Target, a CENP-V/GFA domain-containing protein from Sphingomonadales: MTTEHKEGGCLCGKVRYSVAWPPLTIVTCACANCQRHSGGAVSVIAVSKREDLDLRGDLRSYTDKGHTGGDVYREFCPNCGSAVITDTPTARANEIIFIKAGTLDETRDLEPSAHCWTGEGQKWMVYPEGAPTMIQQEDF

Starting binder, a nanobody: QVQLQESGGGLVQAGGSLRLSCAVSGIFFDFDSMYWYRQAPGKQRELVAIIYKDGSTKYADSAKGRFTISRDNTKNTVYLQMDNLKPEDTAVYYCNALLLLLPYWGQGTQVTVSS

The two are predicted to dock like this:
Amino acid sequence: MTTEHKEGGCLCGKVRYSVAWPPLTIVTCACANCQRHSGGAVSVIAVSKREDLDLRGDLRSYTDKGHTGGDVYREFCPNCGSAVITDTPTARANEIIFIKAGTLDETRDLEPSAHCWTGEGQKWMVYPEGAPTMIQQEDF
Amino acid sequence: QVQLQESGGGLVQAGGSLRLSCAVSGIFFDFDSMYWYRQAPGKQRELVAIIYKDGSTKYADSAKGRFTISRDNTKNTVYLQMDNLKPEDTAVYYCNALLLLLPYWGQGTQVTVSS
């Protein structure tokens, strides 16, 4: 058996997780909500099977609305504020989950396969060639 | 732009078989995962089968042993082979695909299983 796992967690260490690697995909999202929620230029999101994530510790959820009006559950450590998980009713139905990949213990080798919402991105951002970029997504 | 089109539905007698297809057009990427759902009249839409990008599969209890999901990445097509069909399998079957955080749905294809 050759299944790899990666570890991650919140800044203070009260929330920890293990996730099977690789995820289904890794993307960036530069939408204004992702910028505000992360305090940065993008969110890097690993899309994983829900069953592949083993998370310990307590997250608090803030219910937000996405661009299409659907619920988005933004889960963060209540002690240190780290955003760790994003979840939605559709993700639950499809048995997937979104991990804020910046919370992984090792992030230098992350290679997003696509870049979403680049039309709301900061003007200085330059994206690697070869990965699709999407200025807007209608159903996000 | 992205479109999912189901085909292969129809009327079949109990014990028979059907093969559903879902063709995806308007894309240049592999899907993250693909799904078959079904909805019988007056009931909630329910998951039938999943195939993930890595090729692994998952089935609802009602489908295990009778249904097989598969994909042909060269044609951007997912299949649902349905064997030993029962009247309770009568429903509109929908394919669903996840691409770059977004779910896409087909229009559905009717499967009717007569006793």

The target site includes a largely hydrophobic strand surface (L24, V27, I45, I96, F98, A114, C116), a helical stretch from T90 to N94, the charged K49, E51 and E95, and loop residues such as M134, Q137 and F140. All structures and changes in binding here are predictions, not measurements. Each mutant is made from and compared with the reference, the best design so far.

## Mutant 1

Binder N96 hydrogen-bonds to target N94, and binder L101 rests on target V27, I45 and F98. What follows from N to T at position 96 with L to A at position 101?

Prediction: Affinity is expected to fall sharply, so the starting design remains the reference. No reliable pose emerges. Shortening these CDR3 side chains may cost a hydrogen bond, hydrophobic packing or both.

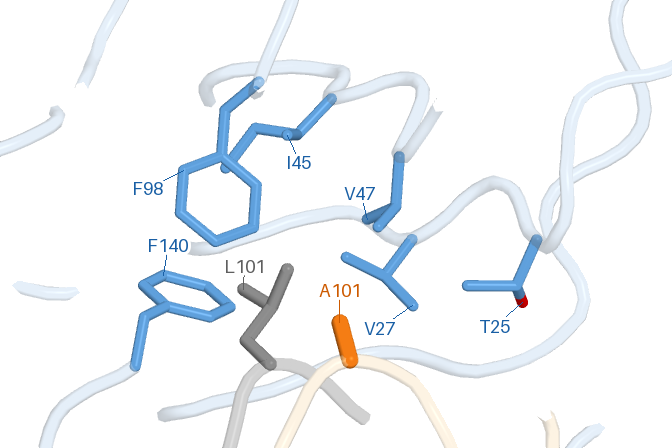
L to A at position 101 (old side chain gray, new orange), near target V27, I45 and F98 (blue). Each close-up shows one of several predicted models, with close polar atoms joined by dashes; the text follows the consensus of the predictions, so the two can differ.

## Mutant 2

In CDR3, L102 touches target Q137, D139 and F140. What does L to W at position 102 do?

Prediction: Predicted affinity rises, and this becomes the reference. W102 packs against target Q137 and hydrogen-bonds to it. Tryptophan's broad ring and NH donor probably suit this partly polar loop.

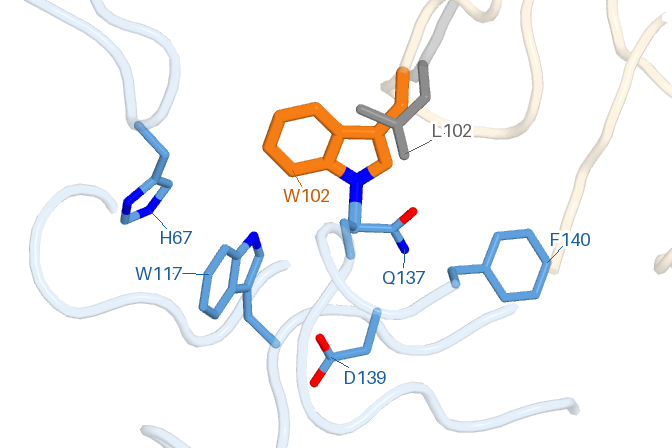
L to W at position 102, near target W117, Q137 and F140.

## Mutant 3

In CDR1, F31 has no lasting target contact, while S56 in CDR2 hydrogen-bonds to target K49. How does F to I at position 31 fare with S to Q at position 56?

Prediction: Both are kept, as predicted affinity rises. I31 remains uninvolved, but the longer Q56 bonds to both target K49 and E51. Binder K53 gains a bond to the target's L24 backbone, and W102 adds target C116 and F140. Glutamine's reach may help, though neither substitution is tested alone.

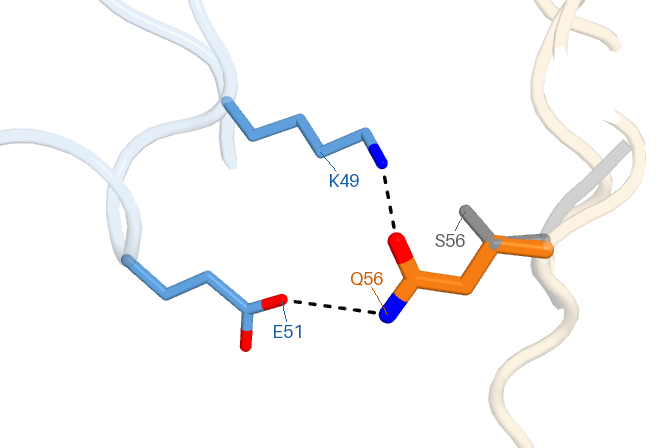
S to Q at position 56, near target K49 and E51.

## Mutant 4

Binder Y52 lies against target L24 and K49, and binder Y104 against target F140. What comes of Y to L at position 52 with Y to K at position 104?

Prediction: Predicted affinity falls steeply, and the reference stands. The binder cannot be placed with confidence; losing either aromatic ring could be responsible.

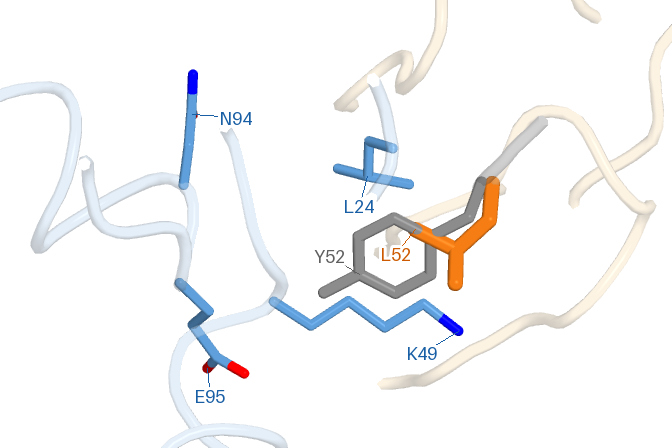
Y to L at position 52, overlaid on the reference pose near target L24 and K49.

## Mutant 5

In CDR1, D32 touches target T25. What is the effect of D to I at position 32?

Prediction: Predicted affinity holds roughly level, and the substitution is not kept. The pose shifts, leaving I32 without a steady partner. New packing, including binder L98 on target T90 and A91, may offset lost hydrogen bonds to target A93 and E51.

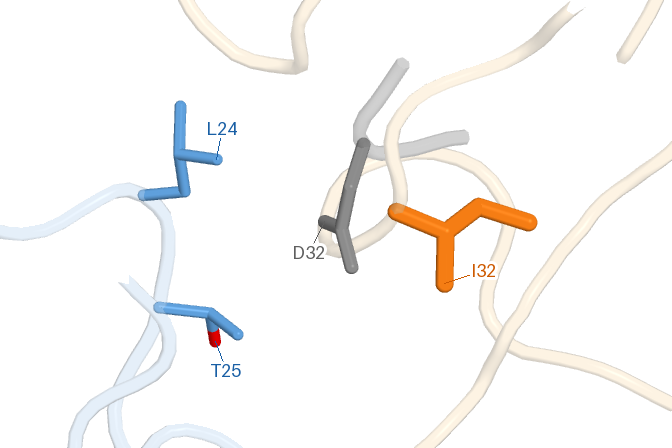
D to I at position 32, near target L24 and T25.

## Mutant 6

In CDR1, F29 contacts target P132 and M134; in CDR2, I50 contacts target E95. What happens with F to S at position 29 and I to L at position 50?

Prediction: A rise in predicted affinity makes this the reference. S29 has no stable contact, L50 still touches target E95, and W102 loses target F140. Binder Y52 gains a hydrogen bond to the E95 backbone, a possible benefit that cannot be assigned to either substitution.

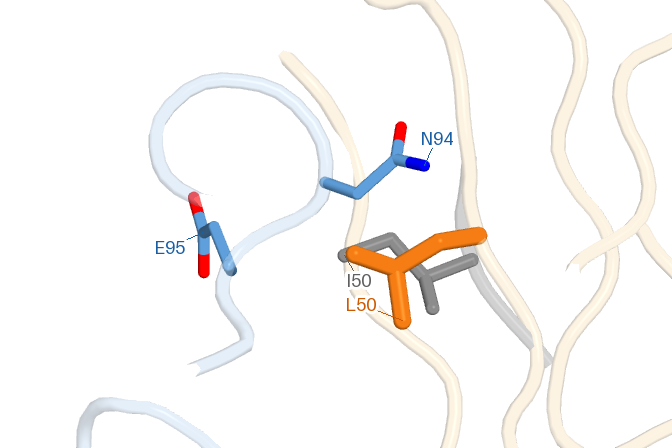
I to L at position 50, near target N94 and E95.

## Mutant 7

In CDR1, Y35 packs against target N94 and bonds to its backbone, while binder L50 touches target E95. How does Y to K at position 35 fare with L to H at position 50?

Prediction: There is a large fall in predicted affinity, and neither is kept. K35 bonds to target N94 and H50 touches it, but the pose moves. Despite new bonds elsewhere, framework Y37 loses its bonds to target A93 and N94, suggesting a poorer fit against the helix.

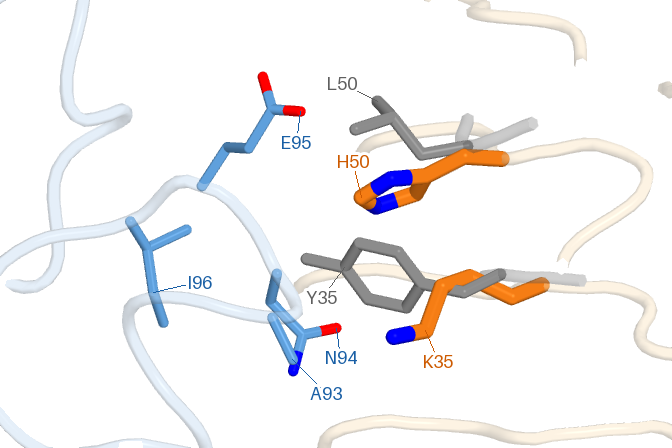
Y to K at position 35 and L to H at position 50, near target A93, N94 and E95.

## Mutant 8

Binder D54 forms a salt bridge with target K49, and W102 engages target C116 and Q137. What follows from D to S at position 54 with W to D at position 102?

Prediction: Predicted affinity falls far below the reference, which stays. No dependable pose is found. Removing the charge pair, the large ring or both may explain it.

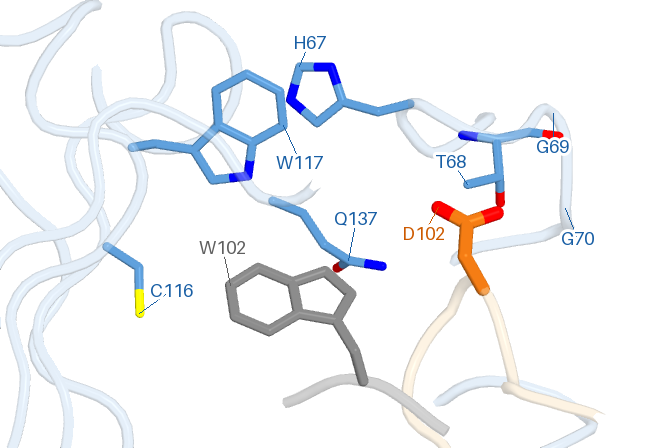
W to D at position 102, overlaid on the reference pose near target C116, W117 and Q137.

## Mutant 9

Binder Y52 touches target L24 and K49 and bonds to the E95 backbone. What does Y to N at position 52 do?

Prediction: This alone makes predicted affinity fall sharply, and it is discarded. The pose is uncertain, but asparagine is probably too short to replace tyrosine's packing and hydrogen bond.

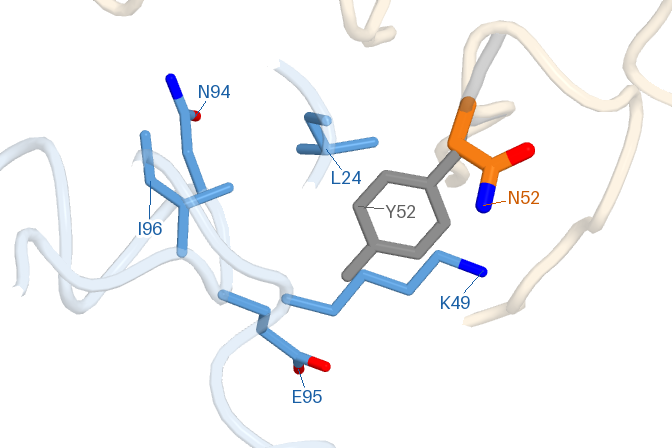
Y to N at position 52, overlaid on the reference pose near target L24, K49 and E95.

## Mutant 10

In CDR3, L100 sits against target V27, A114 and M134. What comes of L to T at position 100?

Prediction: The reference stays, because predicted affinity falls heavily. Of those partners, T100 keeps only M134. A smaller, more polar side chain likely leaves this hydrophobic patch underfilled.

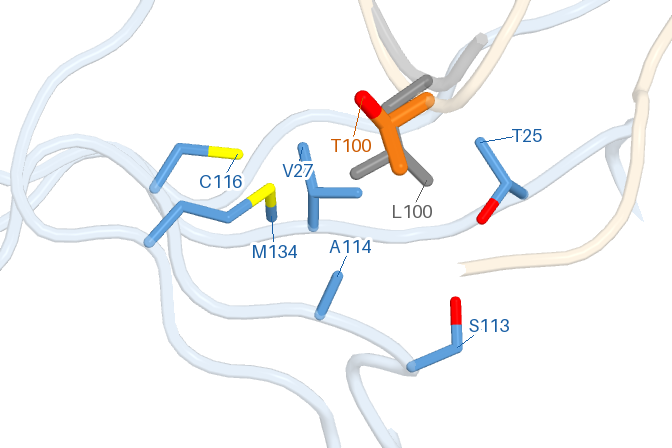
L to T at position 100, near target V27, A114 and M134.

## Mutant 11

Binder L50 touches target E95, while W102 contacts target C116 and bonds to Q137. What happens with L to Y at position 50 and W to I at position 102?

Prediction: Predicted affinity falls a long way, and both are dropped. Y50 bonds to target E95; I102 touches target Q137 and E138 but lacks the hydrogen bond and C116 contact. Packing on target L24 also thins. Losing tryptophan plausibly matters, though Y50 may contribute.

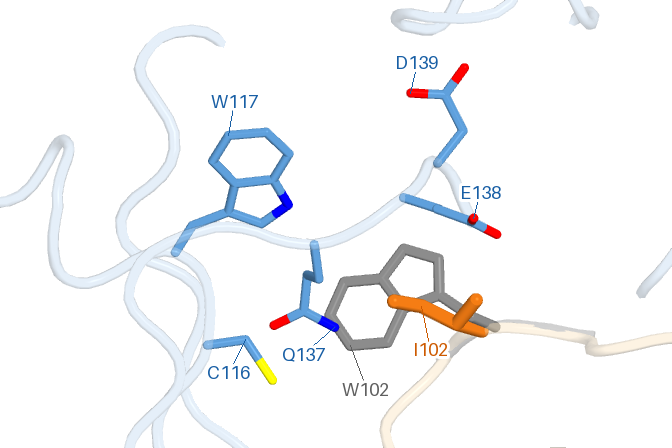
W to I at position 102, near target C116, Q137 and E138.

## Mutant 12

Binder Y35 meets target N94 through packing and a backbone hydrogen bond. What is the effect of Y to N at position 35?

Prediction: Predicted affinity falls, so tyrosine stays. Binder N35 and S33 bond to target N94, but Y37 no longer does. The new bonds apparently cannot make up for the ring's fit.

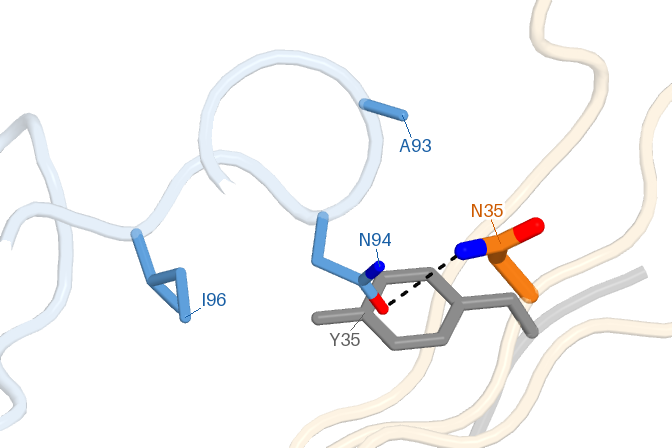
Y to N at position 35, near target A93, N94 and I96.

## Mutant 13

Binder D32 touches target L24 and T25, and P103 in CDR3 touches target T90. How does D to I at position 32 fare with P to F at position 103?

Prediction: The pair becomes the reference as predicted affinity rises. I32 keeps the same partners, while F103 spreads across target T90, A91, N94 and I96. That wider packing is the likelier cause, since I32 alone changes little, albeit in an earlier reference.

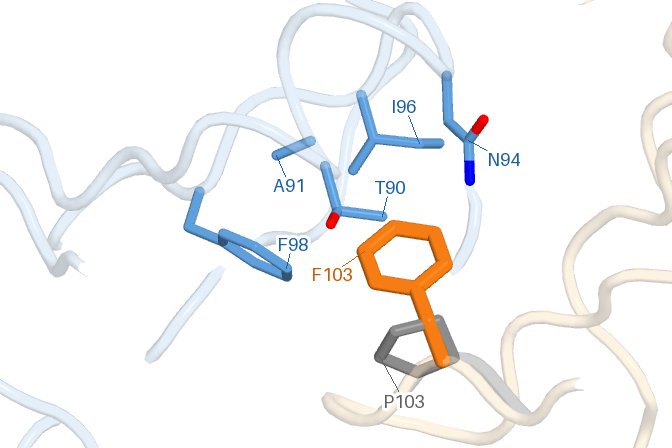
P to F at position 103, near target T90, A91, N94 and I96.

## Mutant 14

Binder L50 contacts target E95, and L101 covers target V27, C29, I45 and F98. What follows from L to F at position 50 with L to I at position 101?

Prediction: Predicted affinity is about unchanged, and the reference stands. F50 still meets target E95, while I101 contacts target F98 and C116. Both positions remain bulky and hydrophobic, which may explain the tolerance.

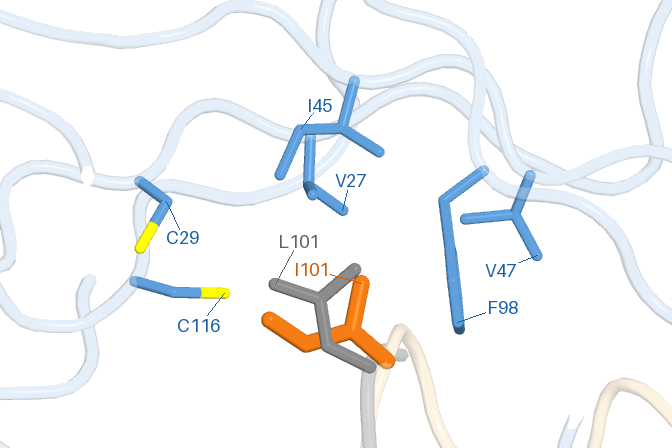
L to I at position 101, near target V27, F98 and C116.

## Mutant 15

Binder Y52 touches target L24, K49 and I96 and bonds to the E95 backbone; F103 covers target T90, A91, N94 and I96. What comes of Y to W at position 52 with F to I at position 103?

Prediction: Neither is kept after a steep fall in predicted affinity. W52 retains the packing but lacks the backbone bond, and I103 reaches only target T90 and N94. Either loss could matter.

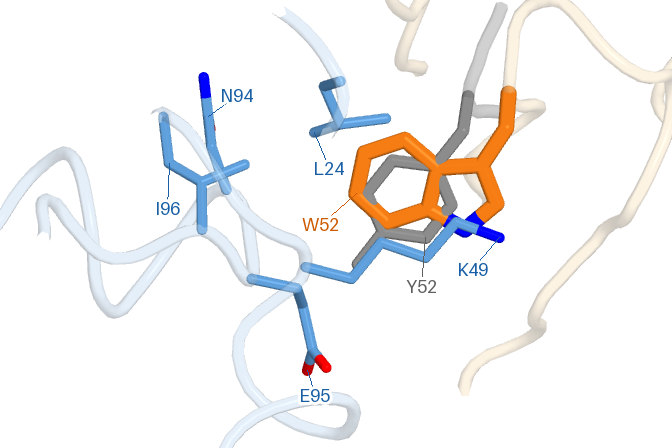
Y to W at position 52, near target L24, K49, E95 and I96.

## What the target favors

Mutant 13, which also carries the substitutions of mutants 2, 3 and 6, is best overall. Its interface is confidently modelled, and its predicted affinity is far above that of the starting design.

Final binder: QVQLQESGGGLVQAGGSLRLSCAVSGIFSDIISMYWYRQAPGKQRELVALIYKDGQTKYADSAKGRFTISRDNTKNTVYLQMDNLKPEDTAVYYCNALLLLWFYWGQGTQVTVSS

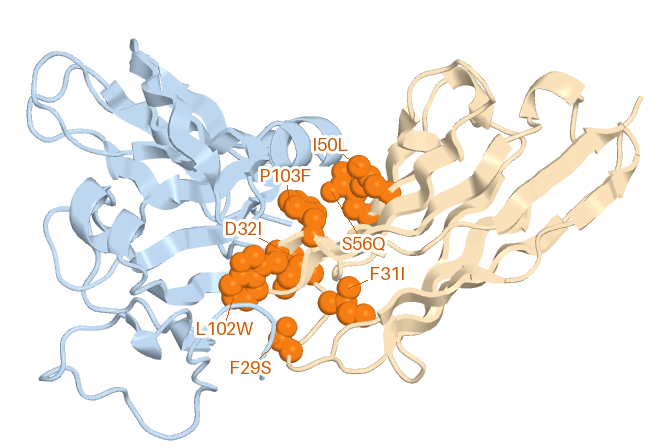
The final complex, with the target pale blue, the binder pale orange and substituted side chains as orange spheres.

The predictions favor a bulky, hydrophobic CDR3: leucine at 100 and leucine or isoleucine at 101 over the target's strands, tryptophan at 102 against target C116 and Q137, and probably phenylalanine at 103 against the helix. They also favor tyrosines at 35 and 52, which combine packing with backbone bonds to target N94 and E95, respectively.

Around these, binder Y37 and N96 bond to target N94, while binder D54, Q56 and K58 complement the target's K49, E51 and E95, though their individual contributions are untested. Position 50 appears to accept several hydrophobic side chains.

The predictions most clearly disfavor small polar residues at 35, 52 and 100. Replacing W102 or F103, or shrinking L101, also looks risky, although that evidence comes from paired substitutions.